# Nanobody recognition of a DsbD N-terminal domain protein

The target was a thiol:disulfide interchange protein DsbD N-terminal domain-containing protein from Oceanospirillum.

Target sequence: MNLKHSFSLLTFLIMTTLSLSAKAGFFDQKPDGFGSASADGFLPVEQAFQLEGSLKGTTLTLTWRIEPEHYLYRSRFKVLPVLPENADLTIIEIPRGEQVVDEFQGDVEILRHKAVLSYQFSMPAKMLKQGAVIEVTFQGCAEAGLCYPPHTQQLNLVQNAR

Starting nanobody, numbered sequentially: QVQLVESGGGLVQPGGSLRLSCAASGSTSGIVQMGWYRQAPGEQRESVASMYASGLIRYADSVKGRFTISRDNAKNTVALQMNSLKPEDTAVYYCHARALEGLEFVDYWGQGTQVTVSS

The two are predicted to dock like this:
């Protein structure tokens, strides 16, 4: 009688059923990682946080319009150059936000309404004549109970010489 | 329909502590925000602490570091731990809930509990 495999399977099932003991209360429990599950009336992440980028010379500007009742974590921005190859970015400015407490993360800084981030490409502007491709990661929540997973967008930027 | 019942108010000396509790009942699944307001005589009602369903917590500047809001989902309660109390904290404290009902926010209020900080 080989019960080792049966006990291992039962142990895993018991541990997974213990995670179902979430106690619903006056707040609905918000499941982590369900940002794409907008069937419950939450905005899709790109509608909640509308990102636009512009490139002028070597200056990259990223602007989020943030819907009412939503916020972004200041600490969760990640901006990586993809093209030109071997490009590098230096932060010019990430705006300050509101210092608040997050029940799960402790002290955090959030941005509401609008966020404008500025970066500098570490290369001559002529190397950016054909534009750039960047990868932008950000994370935020709907106040109503949905914290979106980290979201990554690729932006294809052309020179804004105006 | 949401009913809110506060408890834990009372008389305390400066530097003391009190813990307020607010029990929510009724149609609570739509609640997206709970918190505490206070009103001193002759003053406007002001926000003290708010907790959002997302886990976001806000405090008034005058209470940061002294007051802590928390929730107990099993009991449908929100608590306000008030430490280092000052005479300026004397007020009626109201539990507040905001619920999303359909496409509209609806605000609910408790009856209030008196907090008096006096020597």
């Amino acid at each position: 009688m080989n019960l080792k495999h049966s006990f291992s399977l039962l142990t895993f099932l018991i541990m997974t059923t213990l995670s179902l003991s979430a106690k619903a209360g006056f707040f609905d429990q918000k499941p982590d990682g369900f940002g794409s599950a907008s069937a419950d009336g939450f905005l899709p992440v790109e509608q909640a946080f509308q990102l636009e980028g512009s490139l002028k010379g070597t200056t990259l500007t990223l602007t989020w319009r943030i819907e009412p009742e939503h916020y972004l974590y200041r600490s969760r921005f990640k901006v990586l150059p993809v093209l030109p190859e071997n490009a590098d970015l230096t932060i010019i400015e990430i705006p300050r936000g509101e210092q608040v407490v997050d029940e799960f993360q402790g002290d955090v800084e959030i941005l509401r309404h609008k966020a404008v981030l500025s970066y500098q490409f570490s290369m001559p502007a002529k190397m950016l004549k054909q534009g750039a491709v960047i990868e932008v990661t950000f994370q935020g929540c709907a106040e109503a109970g949905l914290c979106y997973p980290p979201h990554t967008q690729q932006l294809n930027l052309v020179q804004n010489a105006r | 329909q949401v009913q809110l019942v506060e408890s834990g108010g009372g008389l305390v000396q400066p530097g003391g502590s009190l813990r307020l509790s607010c029990a929510a009942s009724g149609s609570t699944s739509g609640i997206v925000q709970m918190g505490w307001y206070r009103q001193a005589p002759g003053e406007q009602r002001e926000s003290v602490a708010s907790m959002y369903a997302s886990g976001l917590i806000r405090y008034a500047d005058s209470v940061k570091g002294r007051f802590t809001i928390s929730r107990d989902n099993a009991k449908n309660t929100v608590a306000l731990q008030m430490n280092s109390l000052k005479p300026e904290d004397t007020a009626v404290y109201y539990c507040h809930a905001r619920a999303l009902e359909g496409l509209e926010f609806v605000d609910y209020w408790g009856q209030g509990t008196q907090v008096t900080v006096s020597s």

All structures and binding changes described here were predicted by a computational model, and none was measured.

## CDR2 and its neighbours

The first candidate had arginine in place of Ser29, phenylalanine in place of Tyr52 and leucine in place of Ile57. Ser29 had grazed target Phe26 and Asp28, and Tyr52 had rested on target Glu143. Ile57 had packed against target Val101 and Glu103, with a backbone hydrogen bond to Val101. Predicted binding was essentially unchanged, and the starting design remained the parent sequence. Arg29 made only glancing contacts, Phe52 kept Glu143, and Leu57 kept Val101 but lost Glu103. Binder Ile31 also lost target Phe27.

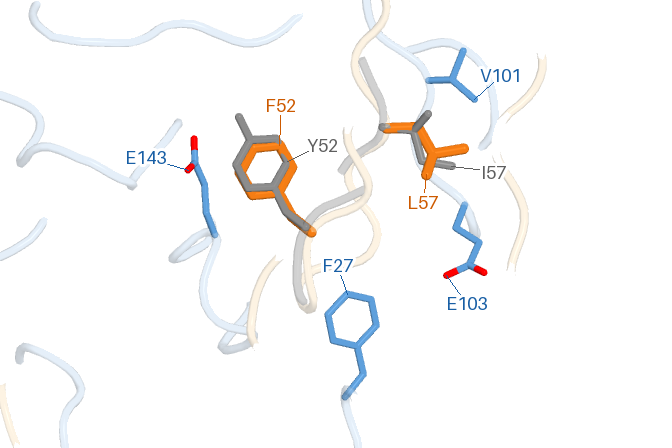
Leucine in place of Ile57 and phenylalanine in place of Tyr52 (old side chains gray, new orange), with target Phe27, Val101, Glu103 and Glu143 (blue). Each close-up shows one of several predicted models, with close polar atoms joined by dashes; the description keeps to bonds found in a majority of the models.

Next came tryptophan in place of Ile31, aspartate in place of Ser54 and proline in place of Arg58. Ile31 had lain against target Phe26 and Phe27, and Arg58 had formed a salt bridge with target Glu98. Ser54 had touched target Tyr71 and Glu143, hydrogen-bonding to the former and, through its backbone, to the latter. This was a poorer predicted binder, with no reliable placement on the target. Added bulk, an acid near Glu143 or proline's backbone constraint could each have contributed.

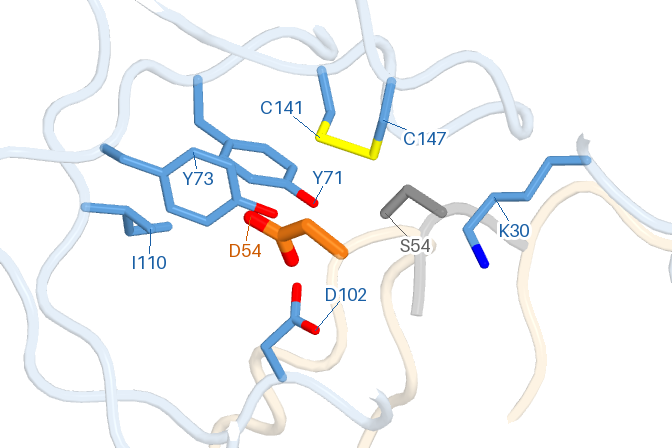
Aspartate in place of Ser54, overlaid on the parent's pose, with target residues including Tyr71 and Asp102.

Threonine in place of Arg58 was then tried alone. Besides pairing with target Glu98, the arginine had sat close to the like charge of target Arg112. The substitution was predicted to boost binding, and the candidate became the parent sequence. Thr58 only brushed target Glu98 and Val100, and binder Val78 lost contact with target Phe26. Relief of the repulsion from Arg112 may have outweighed the lost salt bridge.

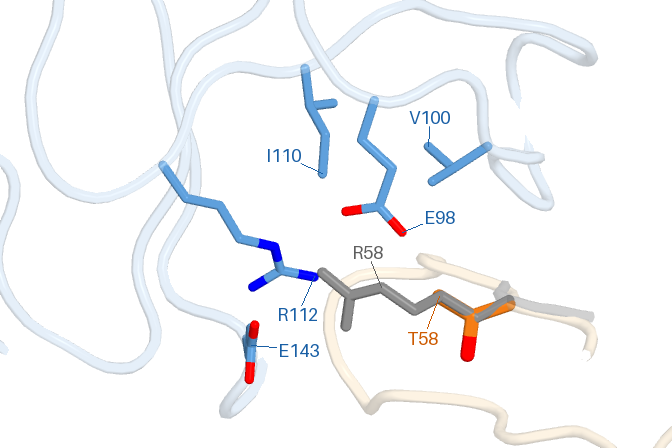
Threonine in place of Arg58, with target Glu98, Val100, Ile110, Arg112 and Glu143.

Another candidate carried glutamate in place of Ala53 and glycine in place of Tyr59. Ala53 had nestled against target Phe27 and Ala144, with a backbone hydrogen bond to target Glu143, while Tyr59 had just reached target Val101. The predicted effect was strongly negative, and the model found no convincing complex. A long acidic side chain probably suited Ala53's nonpolar surroundings badly, although the glycine might also have loosened the nanobody's strand.

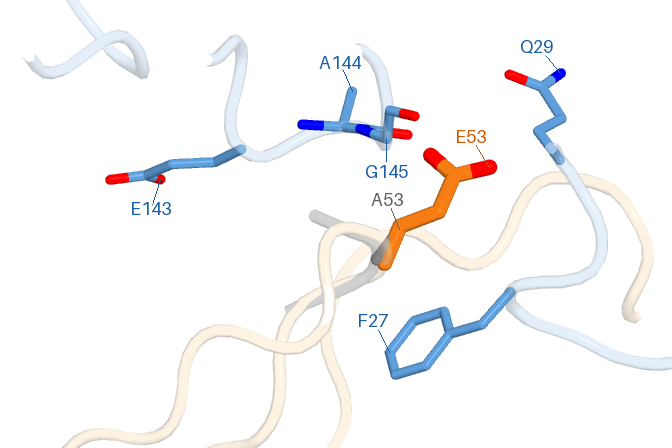
Glutamate in place of Ala53, overlaid on the parent's pose, with target residues including Phe27, Glu143 and Ala144.

Leucine in place of Gln33 was paired with glycine in place of Ser54. Gln33 had skimmed target Phe27, and Ser54 had bonded to target Tyr71 and Glu143. By the model, this candidate was far less likely to bind, and its position was uncertain. Glycine had no hydroxyl to offer Tyr71 and would have made the loop more flexible, but the leucine's part could not be separated.

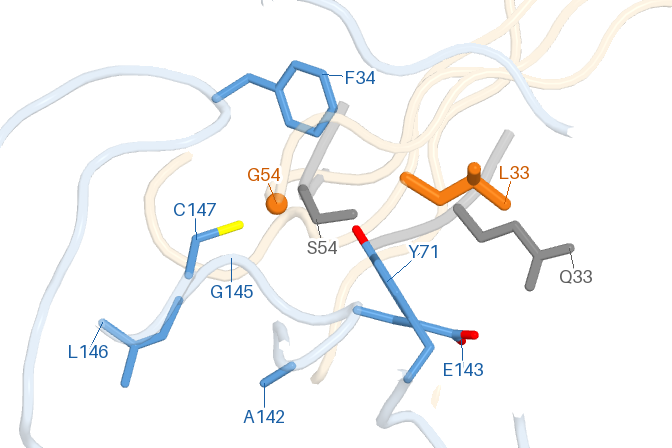
Glycine in place of Ser54 and leucine in place of Gln33, with target residues including Tyr71 and Glu143.

## The target's Phe26 and Phe27

Isoleucine in place of Met34 arrived with arginine in place of Leu100. Met34 had packed against target Phe26 and Phe27, whereas Leu100, in CDR3, had lacked any consistent partner. The candidate was expected to be a stronger binder, and both substitutions entered the parent sequence. Ile34 kept both rings, Arg100 lightly touched target Gly41, Phe42 and Ala144, and binder Arg71 gained a hydrogen bond to the Phe26 backbone. The stiffer isoleucine may have steadied the aromatic contact, or the arginine may have suited the acidic surface nearby.

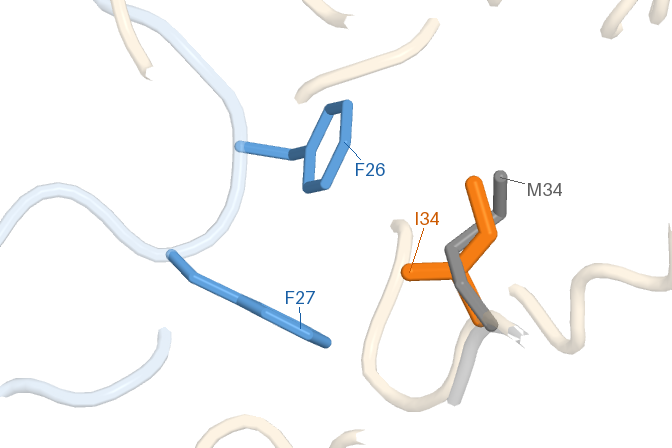
Isoleucine in place of Met34, with target Phe26 and Phe27.

## Around the target's Tyr71 and Val101

The next candidate had arginine in place of Ser54 and serine in place of Thr58. Ser54 had linked target Tyr71 and Glu143, while Thr58 had been marginal to target Glu98 and Val100. The pair was predicted to diminish binding sharply, and no dependable pose emerged. Arginine's length made it the likelier cause, since the other substitution removed only a methyl group.

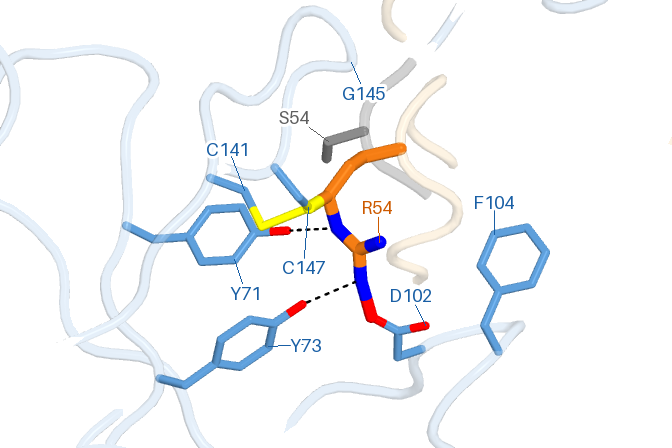
Arginine in place of Ser54, with target residues including Tyr71, Asp102 and Phe104.

Tyrosine in place of Leu56 was combined with methionine in place of Ile57. Leu56 had occupied a hydrophobic patch of target Tyr71, Val100 and Ile110, and Ile57 had lain along target Val101 and Glu103. The result was a much poorer predicted binder that the model could not place confidently. The ring may have overfilled the patch, or methionine may have supported the backbone pairing less well than β-branched isoleucine.

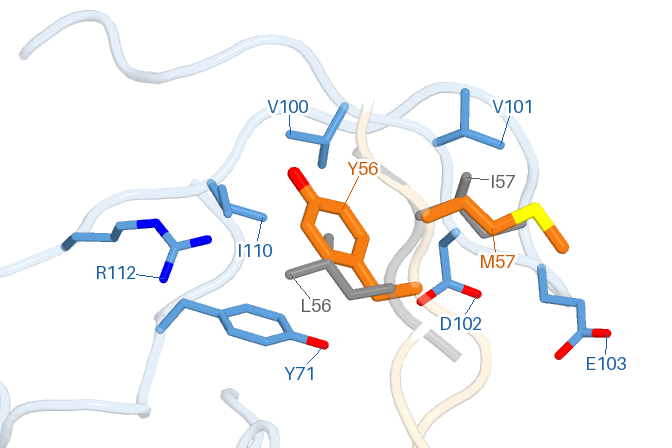
Tyrosine in place of Leu56 and methionine in place of Ile57, overlaid on the parent's pose, with target residues including Tyr71, Val100, Val101 and Ile110.

## Along the target's Glu143 and Ala144

Leucine in place of Val32 lengthened a side chain that had rested on target Ala144. The predicted effect was negative. Leu32 still met Ala144, but binder Arg71 lost its hydrogen bond to target Phe26, suggesting that the extra bulk had shifted the fit.

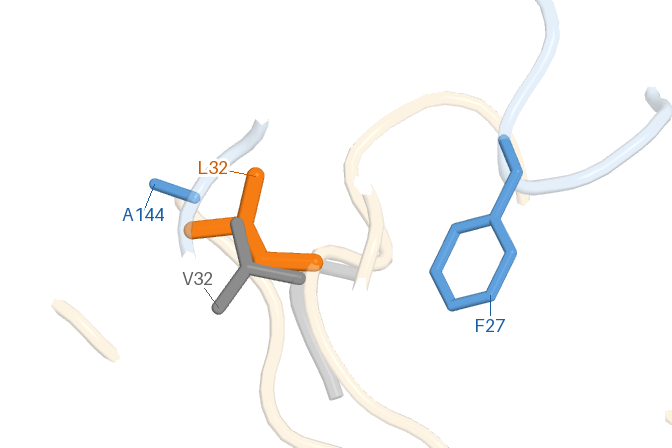
Leucine in place of Val32, with target Phe27 and Ala144.

Phenylalanine in place of Tyr52 returned, now with asparagine in place of Ser54. Both original residues had touched target Glu143, and Ser54 had also bonded to target Tyr71. This candidate was expected to be a weaker binder. Phe52 stayed on Glu143, while Asn54 kept the serine's hydrogen bonds and reached target Ala142 and Gly145. However, binder Leu56 traded target Ile110 for Glu143, and binder Arg71 lost its bond to target Phe26. The larger asparagine may have nudged the loop out of position.

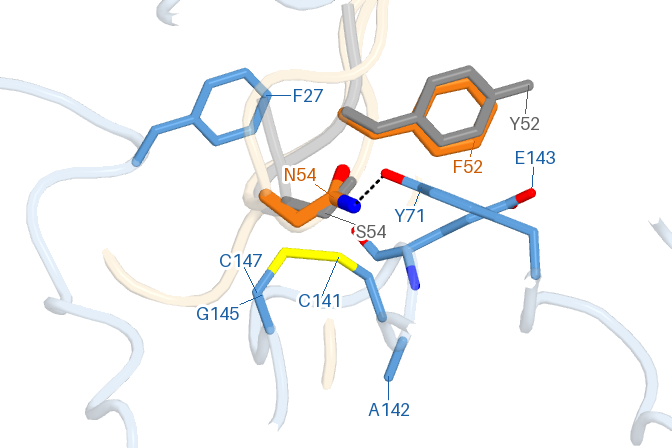
Asparagine in place of Ser54 and phenylalanine in place of Tyr52, with target residues including Tyr71, Ala142, Glu143 and Gly145.

A further candidate had phenylalanine in place of both Val32 and Tyr52, plus glutamate in place of Ile57. The original residues had packed, respectively, on target Ala144, on Glu143, and on Val101 and Glu103. The model judged it much less likely to bind and gave no trustworthy arrangement. Crowding at binder position 32 and repulsion between Glu57 and target Glu103 were both plausible causes.

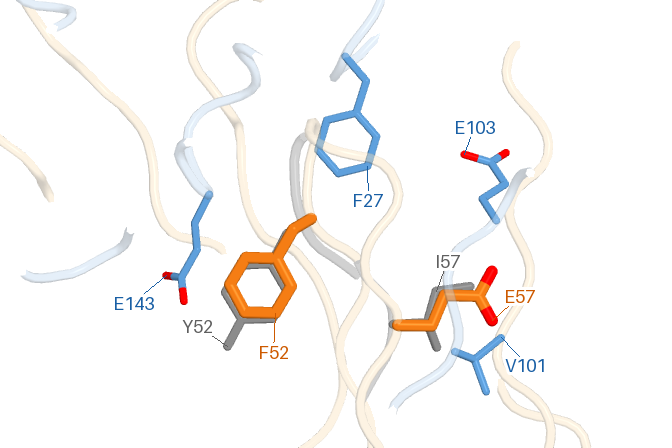
Glutamate in place of Ile57 and phenylalanine in place of Tyr52, with target Phe27, Val101, Glu103 and Glu143.

## The CDR2 turn

Phenylalanine in place of Tyr52 was next joined by serine in place of Gly55 and tyrosine in place of Phe105. Tyr52 had leaned on target Glu143, Gly55 had made a backbone hydrogen bond to target Glu103, and Phe105 had had no regular contact. This was a better predicted binder, and all three substitutions were carried forward. Ser55 kept the backbone bond, added a hydrogen bond to target Asp102 and packed against target Phe104. Phe52 retained Glu143, and Tyr105 grazed target Ala144. The serine offered the clearest explanation, though it was never tested alone.

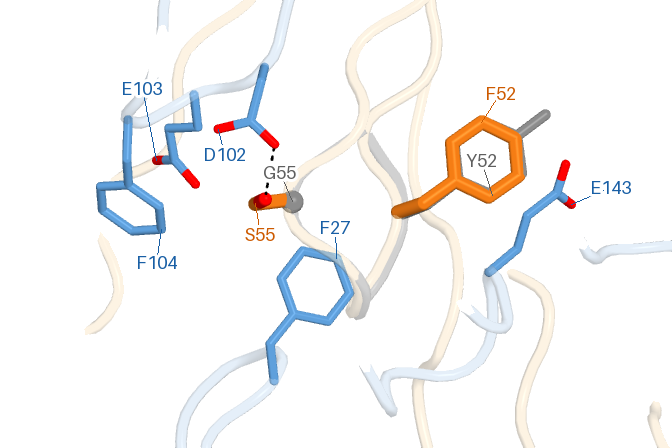
Serine in place of Gly55 and phenylalanine in place of Tyr52, with target Phe27, Asp102, Glu103, Phe104 and Glu143.

Tyrosine in place of Ser54 came with isoleucine in place of Thr58. Ser54 had been held by target Tyr71 and Glu143, and Thr58 had brushed target Glu98, Val100 and Arg112. The predicted effect was heavily negative, with no settled pose. Tyrosine offered a hydroxyl, but on a ring that was probably too large for the serine's site.

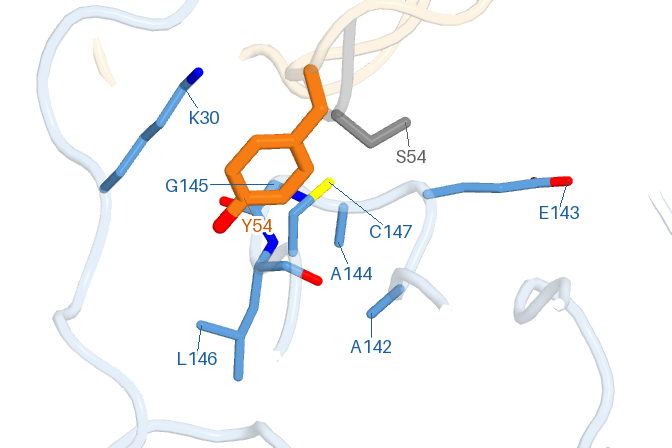
Tyrosine in place of Ser54, overlaid on the parent's pose, with target residues including Ala142, Glu143 and Gly145.

Another candidate put phenylalanine in place of both Ser54 and Leu56. Each had touched target Tyr71, with Ser54 also engaging target Glu143 and Leu56 covering target Val100 and Ile110. A far weaker binder was expected, and its placement was unreliable. The rings probably crowded Tyr71, and Phe54 could not have supplied the side-chain hydrogen bond.

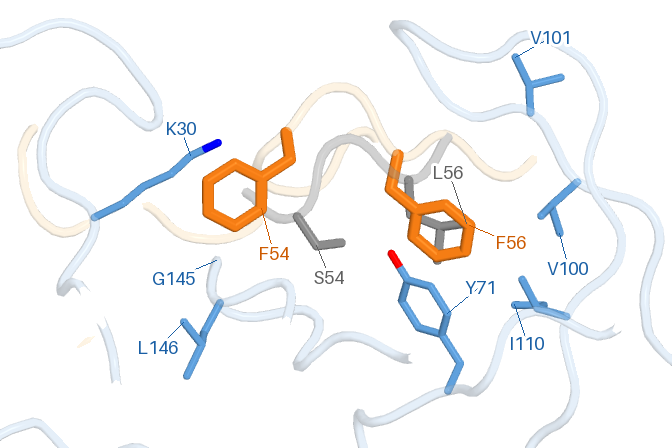
Phenylalanine in place of Ser54 and Leu56, overlaid on the parent's pose, with target residues including Tyr71, Val100 and Ile110.

Arginine in place of Ser54, the partner of target Tyr71 and Glu143, was then examined by itself. It was predicted to diminish binding greatly, and no credible complex formed in the model. This substitution alone therefore sufficed for a large predicted loss. Nearby acidic residues apparently could not compensate for so long a side chain.

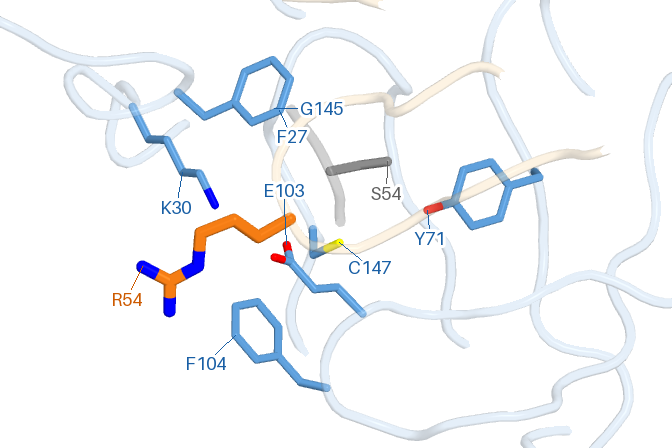
Arginine in place of Ser54, overlaid on the parent's pose, with target residues including Tyr71, Glu103 and Phe104.

## The CDR1 rim and the CDR2 strand

Threonine in place of Ser29 altered a residue that had skimmed target Ala24 and Gly25. Predicted binding stayed about level, and the parent sequence was retained. Thr29 made similarly faint contact with target Ala24 and Gln29, as would be expected of a peripheral position.

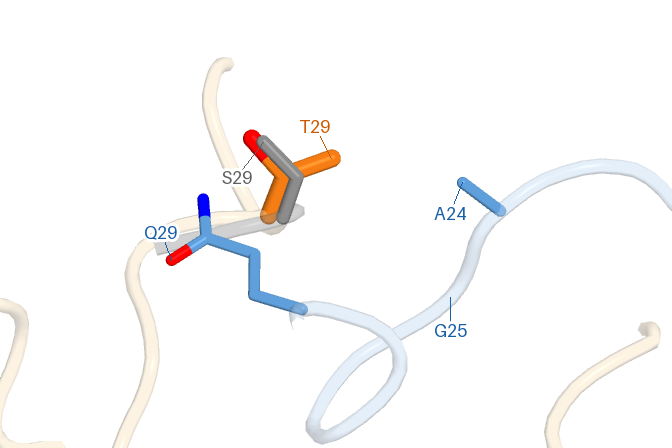
Threonine in place of Ser29, with target Ala24, Gly25 and Gln29.

Tyrosine in place of Ile57 changed the side chain that had packed on target Val101 and Glu103. The candidate was less likely to bind, by the model. Tyr57 kept the backbone bond to Val101 but packed on neither residue. Binder Thr58 settled onto target Val100, while binder Arg71 lost its bond to target Phe26. Since Leu57 had earlier given up Glu103 with no net penalty, the loss of Val101 packing probably mattered more.

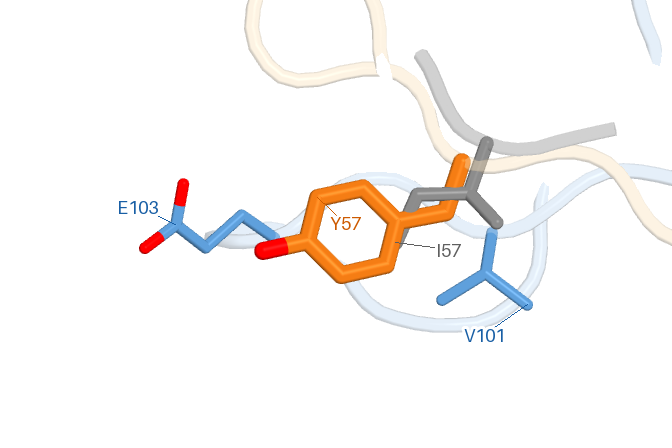
Tyrosine in place of Ile57, with target Val101 and Glu103.

## The whole interface

The best design carried Ile34, Phe52, Ser55, Thr58, Arg100 and Tyr105. It was a far better predicted binder than the start, although the model was only moderately confident of its interface.

Final sequence: QVQLVESGGGLVQPGGSLRLSCAASGSTSGIVQIGWYRQAPGEQRESVASMFASSLITYADSVKGRFTISRDNAKNTVALQMNSLKPEDTAVYYCHARAREGLEYVDYWGQGTQVTVSS

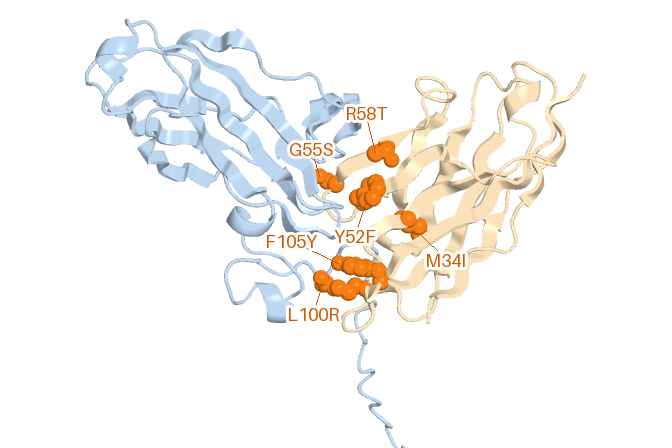
The final complex, with the target pale blue, the binder pale orange and the side chains that differ from the start as orange spheres.

The predictions favored a compact CDR2, with backbone hydrogen bonds from Ala53 and Ser54 to target Glu143, from Ser55 to target Glu103, and from Ile57 to target Val101. Binder position 54 preferred serine, small and able to bond to target Tyr71, and every candidate that replaced it fared worse. A small polar residue at 55 suited target Asp102. Aliphatic residues at 56 and 57 fitted the target's Tyr71, Val100, Val101 and Ile110, while neutral threonine at 58 outperformed arginine near target Arg112.

Target Phe26 and Phe27 were covered by nonpolar binder residues, including Ile31, Ile34, Met51 and Ala53, and target Ala144 preferred valine to leucine at binder position 32. Framework Arg71 bonded to the Phe26 backbone and paired with target Glu103, while binder Arg98 paired with target Glu69. Binder position 29 appeared tolerant, and 52 accepted either tyrosine or phenylalanine.

The predictions argued against extra bulk at binder positions 32, 54 and 57. Less certainly, because those substitutions came in combinations, they also disfavored rings at 56 and acidic residues at 53, 54 and 57.